# Editing an antibody Fv against a gelsolin-like domain

The target was a gelsolin-like domain-containing protein from Peronosporaceae.

Target sequence: MATQGLRIIDLPGALLDQSYVVQIWLLNNCIFVWMGSGADKPRLGSLSTAIATRYSPMPLITSIVGAPEMEEQQIAQRLARRTGRQCFVSCQLPDH

Starting Fv, numbered sequentially along each chain: VH: QVQLQESGPGLVKPSETLSLTCTVSGFPVNLNALHWVRQAPGKGLEWLGVIYLPGLTQYNTPFTSRLTISVDTSKNQFSLKLSSVTAADTAVYYCARQEDSYFDHWGQGTLVTVSS VL: EIVLTQSPDFQSVTPKEKVTITCRASQSVGSKLHWYQQKPDQSPKLLIKHASTLESGIPSRFSGSGSGTDFTLTINSLEAEDAATYYCQQSNSMPFTFGQGTKLEIK

Predicted starting complex, target first:
Amino acid sequence: MATQGLRIIDLPGALLDQSYVVQIWLLNNCIFVWMGSGADKPRLGSLSTAIATRYSPMPLITSIVGAPEMEEQQIAQRLARRTGRQCFVSCQLPDH
Amino acid sequence: QVQLQESGPGLVKPSETLSLTCTVSGFPVNLNALHWVRQAPGKGLEWLGVIYLPGLTQYNTPFTSRLTISVDTSKNQFSLKLSSVTAADTAVYYCARQEDSYFDHWGQGTLVTVSS
Amino acid sequence: EIVLTQSPDFQSVTPKEKVTITCRASQSVGSKLHWYQQKPDQSPKLLIKHASTLESGIPSRFSGSGSGTDFTLTINSLEAEDAATYYCQQSNSMPFTFGQGTKLEIK
């Protein structure tokens, strides 16, 4: 029996012999995405959220934890725009 | 109810582009991890690639120059395009949905034959 | 790329007997190894996830074990409907890969 309210998608990746992990949590009304290196201990590090409102053509971005890179916030904004859901993103990948 | 269904032409000429569409129902096509897997006649399963998150794809190494996977959110579909096909690309093509890290739902498969 | 090698390639089995199929990975996949059943002219069907967790709706005569590089699918008391090809699949690293398959037939 599938539970309602949470689906987790766990995706590995590899670049130049280094592993990457993308984990996506599909919640009832929002989406959480974590991206990090498979070689390091997982940590949150930073967290950004984006939500679409009627007051702006672009989803609003807010940093919740840490000092996120621009890429993390842009990912959250793009996801919120395309899904219509509030999106939380933590991107702990090297900036290259 | 979760369902996936492949559609497209069953015959493609060599050097042309194989184009397939997977129509999904019971879940939105965006933000899921959705895969193409193929099986040559009498052979095993071969993973082709995945699309997840807007604009992110990963392709199996032999296909990186020929394969494109894309999403059409308005039709709740995702698609496969494989260019420059040869007889070696003759296979049954499956679309599949990822749960966790395994494939919990598959389409019924569609045979594509590459022949003159 | 992680190569999965199944054994045997083919096995003809008497009903009610125990069947064991192995899958060996060329490098560790932890427990990220899954088993599928494919009957003729059908799509694959998930049987076992994460080496040993039975998928909902799968008969309890199916079981899985192993971790790292060596994995086993076991069918206790084979039924006629179990005649199929069985595949292991790893999800530890991209690209995802499948074993070459093990075909079971009923004597």

Nothing here was measured: all structures and binding effects were computational predictions.

## 1. Heavy N32D + heavy Q58G + light M94L

After these edits, the predicted interface was plausibly less stable than that of the starting baseline. Heavy D32 turned a hydrogen bond with target R7 into a salt bridge, and light L94 still rested against target P12. However, glycine at heavy 58 gave up a hydrogen bond to the P12 backbone, and heavy L31 lost contact with target I31. Those losses may have outweighed the new charge pair, and the baseline stood.

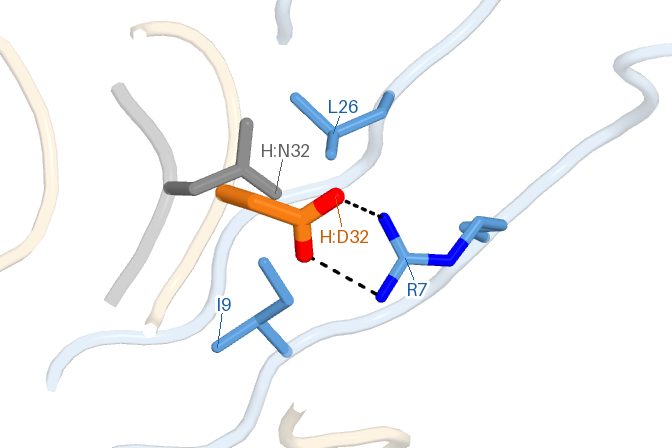
Heavy N32D is shown near target R7, I9 and L26, with the old side chain gray, the new one orange and target residues blue. Dashes in these pictures mark polar contacts in a single prediction; the text goes by what most predictions agree on, which may be fewer bonds.

## 2. Heavy N30E + heavy G55V

The modeled complex suggested that this pair tightened binding relative to the baseline. Heavy G55 had only grazed R82 on the target's helix, whereas valine packed against it. Heavy E30 surrendered the asparagine's hydrogen bond to the R82 backbone and just brushed target T83. Arginine's hydrocarbon stem suits a nonpolar neighbor, which may explain the gain, although neither edit was tested alone. Both entered the baseline.

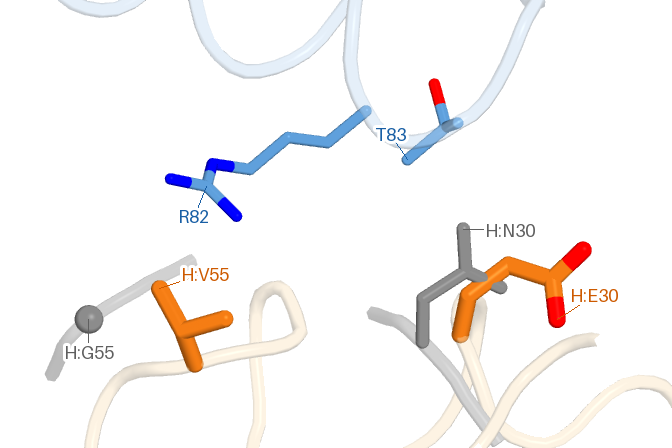
Heavy N30E + heavy G55V are shown beside target R82 and T83.

## 3. Heavy V50Y

Consider heavy V50Y, which was predicted to hurt binding severely. This CDR-H2 valine had made no consistent contact with the target, and the tyrosine mutant could not be placed reliably. The ring may have lacked room among its neighbors, but there were no contacts to confirm that. The baseline was kept.

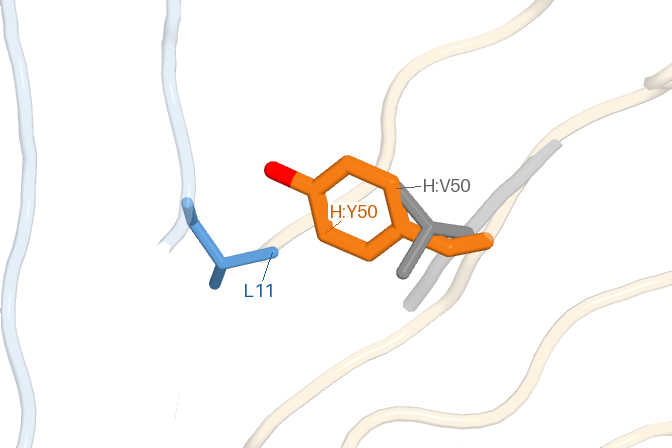
Heavy V50Y is shown with target L11.

## 4. Heavy Y52A + heavy Q98L + light F96I

As a result of these edits, predicted affinity increased. Heavy Y52 had packed against target L11 and hydrogen-bonded to Y20. Heavy Q98 had lain against target I9 and L11, with hydrogen bonds to R7 and D10, while light F96 had covered target P12. All three replacements made only glancing contact.

Elsewhere, the backbones of heavy L31 and P54 gained hydrogen bonds to target R7 and R82, respectively, and heavy V55 reached target R78. Packing against target I31 and V33 was lost. Removing bulk may have let the loops settle more favorably, though no single edit could be credited. All three were carried forward.

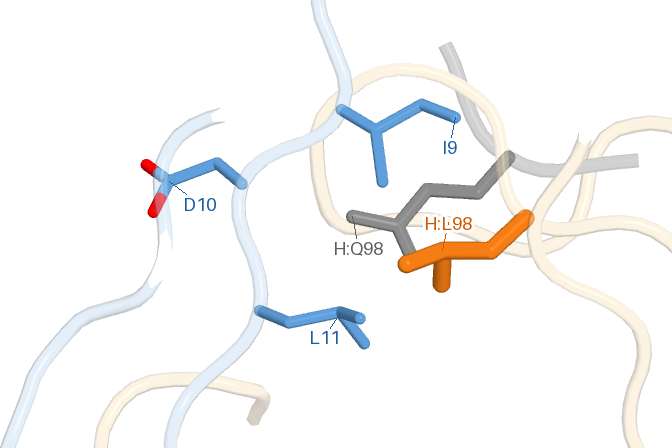
Heavy Q98L is shown alongside target I9, D10 and L11.

## 5. Heavy D100I

The computed interface after heavy D100I was plausibly less stable. This CDR-H3 residue paired its backbone with those of target I8 and D10. Isoleucine preserved the pairing, added packing against I8 and removed a negative charge near D10, all apparently favorable. Heavy E30 lost its packing against target T83, but the contacts did not readily explain the decline. Aspartate stayed.

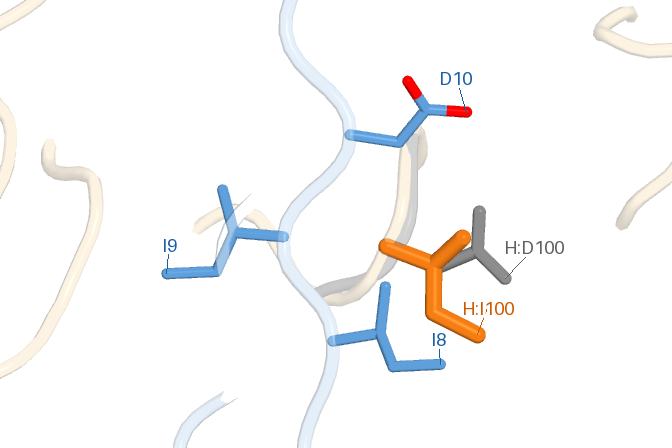
Heavy D100I is shown next to target I8, I9 and D10.

## 6. Heavy L56F + heavy L98I + light S91G

The model suggested that this mutant bound far more loosely than the baseline. Heavy L56 had skimmed target V22 and I24, while phenylalanine packed against both, plus L11, M35 and L79. Heavy 98 and light 91 remained marginal contacts.

Although light M94 gained a backbone hydrogen bond to target P12, heavy L31 and Q58 lost their bonds to target R7 and P12, and heavy E30 left target T83. The large ring may have filled its hydrophobic patch at the expense of the surrounding fit, but the other edits could also have contributed. None was retained.

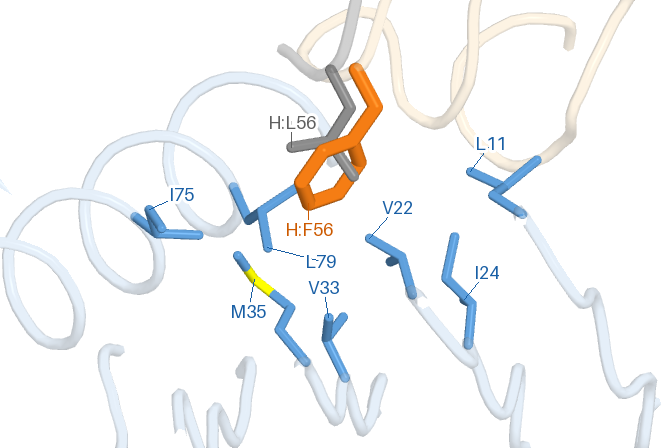
Heavy L56F is shown among target L11, V22, I24, M35 and L79.

## 7. Heavy N32Q + heavy L53K + light M94T

Next came this trio, which was predicted to hurt binding greatly. Heavy Q32 kept the hydrogen bond to target R7, and light T94 added target A14 to its contacts with P12 and G13. Heavy K53, however, abandoned the leucine's packing against target I24 and L79, and several neighboring contacts shifted. Burying a charge between nonpolar side chains is costly, making lysine the likeliest cause. The baseline was unchanged.

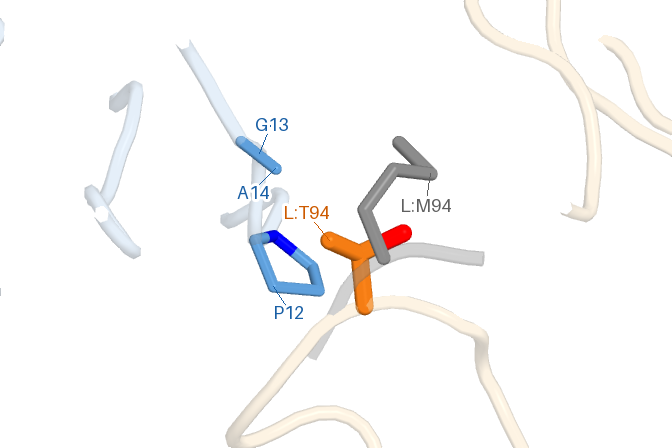
Light M94T is shown beside target P12, G13 and A14.

## 8. Heavy L31T + light S93R

With these two edits, computed affinity decreased. In CDR-H1, heavy T31 still met target T83 and R85 and added I31, but lost the backbone hydrogen bond to target R7. Heavy P54 also lost its bond to target R82. Light 93 went from grazing target P12 to hydrogen-bonding with S19, which apparently did not compensate. Both edits were dropped.

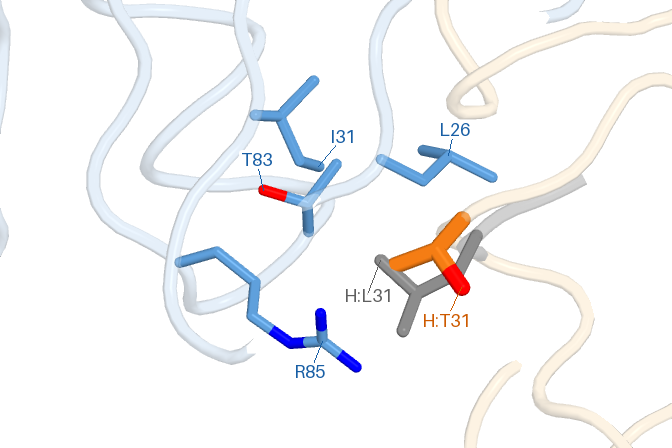
Heavy L31T is shown with target L26, I31, T83 and R85.

## 9. Heavy L56Y + light S91Y + light S93V

The predicted interface after these edits was plausibly far less stable. Heavy L56 had lightly touched target V22 and I24, and both CDR-L3 serines had sat at the edge of target P12. All three replacements added bulk, so crowding was possible, but no dependable binding arrangement emerged to show it. The baseline remained.

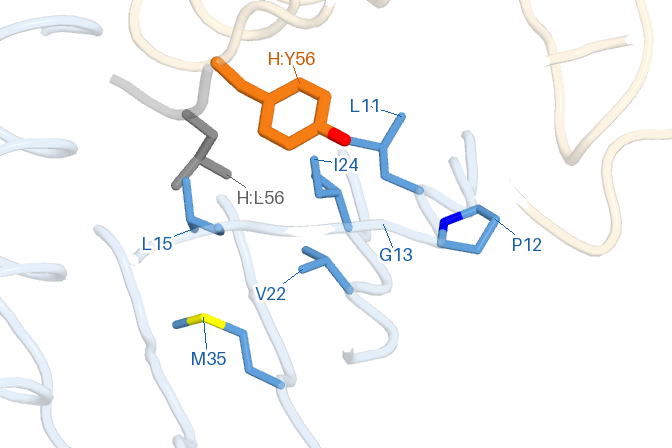
Heavy L56Y is shown near target L11, V22, I24 and M35.

## 10. Heavy L31Q

Modeling suggested that heavy L31Q greatly loosened binding compared with the baseline. Leucine had nestled against target T83 and R85 while its backbone bonded to R7. The mutant's position on the target was uncertain. Together with the earlier threonine mutant, this isolated edit suggested that the site preferred a nonpolar side chain, and leucine was kept.

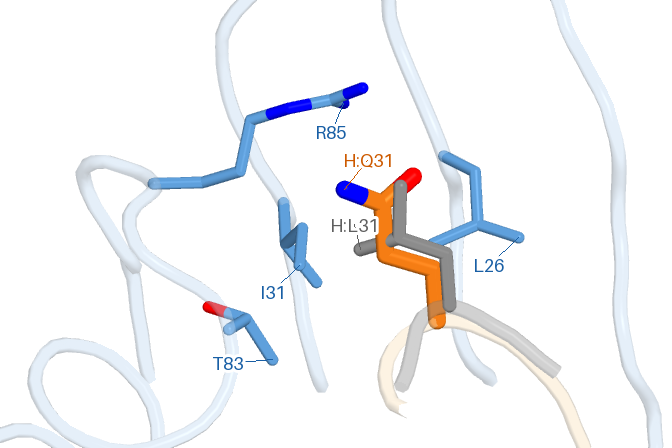
Heavy L31Q is overlaid on the earlier design's pose, beside target L26, I31, T83 and R85.

## 11. Heavy V50Y

Consider heavy V50Y again: on this baseline, it was predicted to help binding. Valine by now packed against target L11. Tyrosine kept that contact and added a hydrogen bond to the target P12 backbone, while heavy Q58 switched its bond from P12 to target Y20. Heavy A33 and light I96 gained packing against target L11 and P12, respectively, although heavy E30 slipped off target T83.

The same edit had fared very poorly before heavy Y52A + heavy Q98L + light F96I. Those changes probably opened space for the ring, a reminder that an edit's value depends on its neighbors. Heavy Y50 joined the baseline.

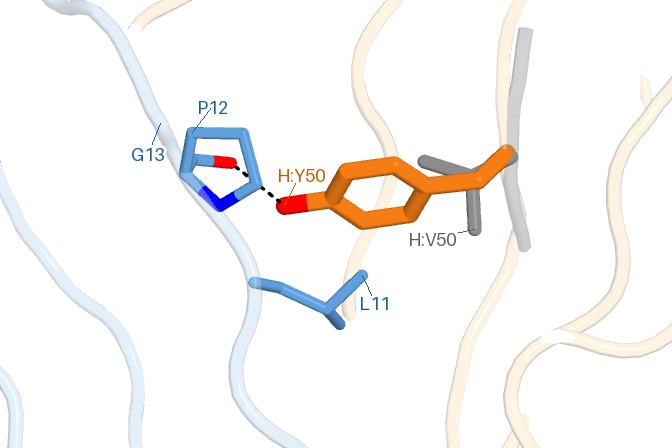
Heavy V50Y is shown with target L11, P12 and G13.

## 12. Heavy A52D + heavy L53F + heavy L98R

As a result of these edits, predicted affinity fell sharply. Heavy 52 traded a faint contact with target L11 for a salt bridge to R82. Heavy F53 spread beyond target I24 and L79 onto L26, I31 and T83, while heavy R98 left target L11 and only brushed R82. The Fv sat differently on the target, so the new contacts seemingly belonged to a poorer overall arrangement. The mutant was discarded.

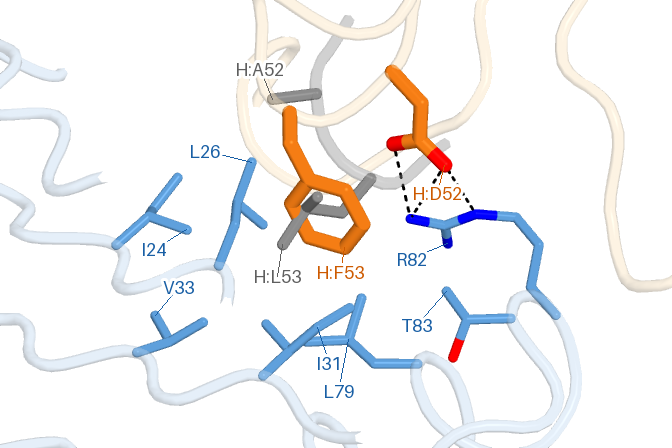
Heavy L53F + heavy A52D are shown among target I24, L26, I31, L79, R82 and T83.

## 13. Heavy Y50I + heavy P54D

After this pair, the modeled interface was plausibly less stable. Heavy I50 still touched target L11 but could not supply tyrosine's hydrogen bond to P12. Heavy D54 stayed against target R82, exchanging a backbone hydrogen bond for a salt bridge. Heavy L31, A33 and L56 lost their respective contacts with target R7, L11 and M35. Losing either the tyrosine's reach or the proline's rigidity could have unsettled the loops. Neither edit was kept.

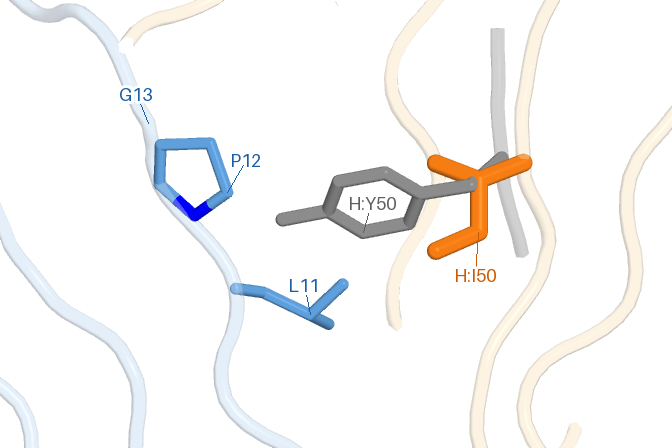
Heavy Y50I is shown near target L11, P12 and G13.

## 14. Heavy Y50I + heavy V55F + heavy E99Q

The prediction for this mutant pointed to much looser binding than the baseline. No trustworthy pose was found, leaving only the old contacts as clues. The edits removed the heavy Y50 hydroxyl near target P12, enlarged heavy V55 where it met target R78, L79 and R82, and neutralized heavy E99, the salt-bridge partner of target R7. Any of these might have mattered, and the baseline stood.

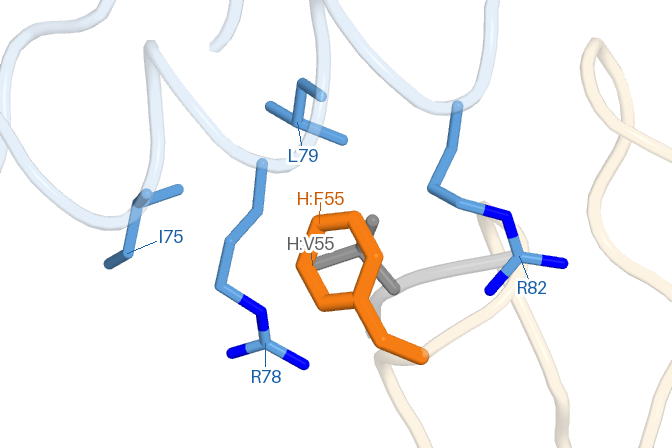
Heavy V55F is overlaid on the earlier design's pose, near target I75, R78, L79 and R82.

## 15. Heavy Q58G + heavy L98N + light N92W

Take this trio, which left predicted binding essentially unchanged. Heavy G58 lost packing against target G13 and hydrogen bonds to A14 and Y20. Heavy N98 exchanged packing against target L11 for a backbone hydrogen bond to R7, and light W92, like the asparagine, hardly reached target P12. Heavy L31, A33 and L56 also lost contacts. The structures did not explain why these losses cost so little, and the edits were not adopted.

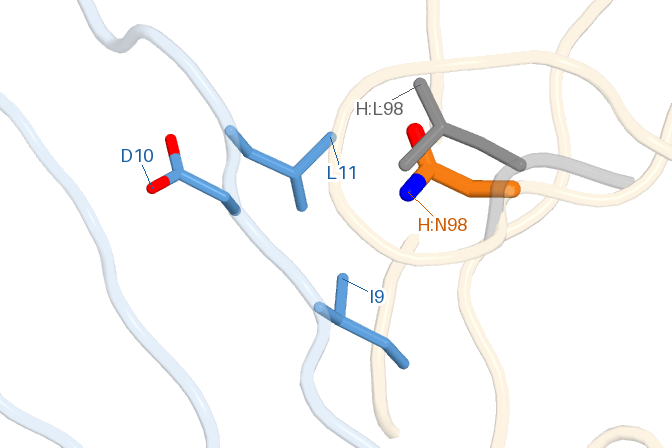
Heavy L98N is shown beside target I9, D10 and L11.

## What the predictions favored

The best design was mutant 11, predicted to bind far better than the start. It carried heavy N30E + V50Y + Y52A + G55V + Q98L, together with light F96I.

Final sequence: VH: QVQLQESGPGLVKPSETLSLTCTVSGFPVELNALHWVRQAPGKGLEWLGYIALPVLTQYNTPFTSRLTISVDTSKNQFSLKLSSVTAADTAVYYCARLEDSYFDHWGQGTLVTVSS VL: EIVLTQSPDFQSVTPKEKVTITCRASQSVGSKLHWYQQKPDQSPKLLIKHASTLESGIPSRFSGSGSGTDFTLTINSLEAEDAATYYCQQSNSMPITFGQGTKLEIK

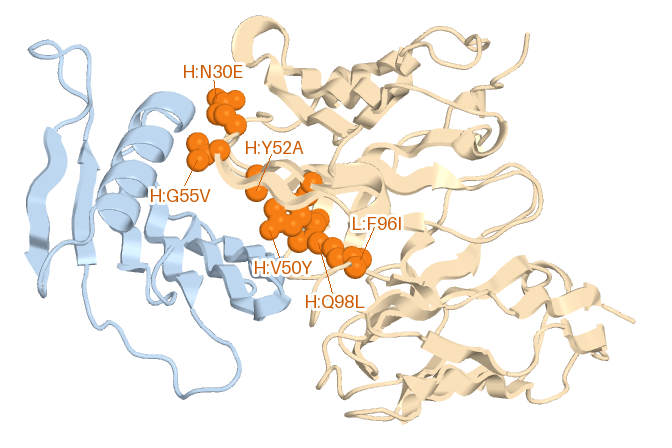
The whole final complex is shown with the target pale blue, the binder pale orange and side chains that differ from the start as orange spheres.

Along the target strand from R7 to A14, the predictions favored a mix of polar anchors and packing. Target R7 met the heavy L31 backbone, polar heavy N32 and acidic heavy E99. Heavy D100 paired with the strand's backbone and outperformed isoleucine, while light K32 supplied a positive charge for target D10. Tyrosine at heavy 50 spanned target L11 and P12, but helped only once heavy A52, heavy L98 and light I96 were present. The contacts of heavy Q58 and L98 appeared replaceable in at least one combination.

Toward the helix and neighboring strands, the predictions favored moderately sized nonpolar side chains: heavy L31 against target T83 and R85, heavy L53 against target I24 and L79, heavy P54 and V55 against target R82, and heavy L56 against target M35.

The clearest things to avoid were glutamine at heavy 31, isoleucine at heavy 100 and tyrosine at heavy 50 among its original neighbors. Combined edits argued less directly against a charge at heavy 53 and aromatic rings at heavy 53, 55 or 56. Mutants that gained a salt bridge or extra packing while disturbing the surrounding fit were generally predicted to bind less well.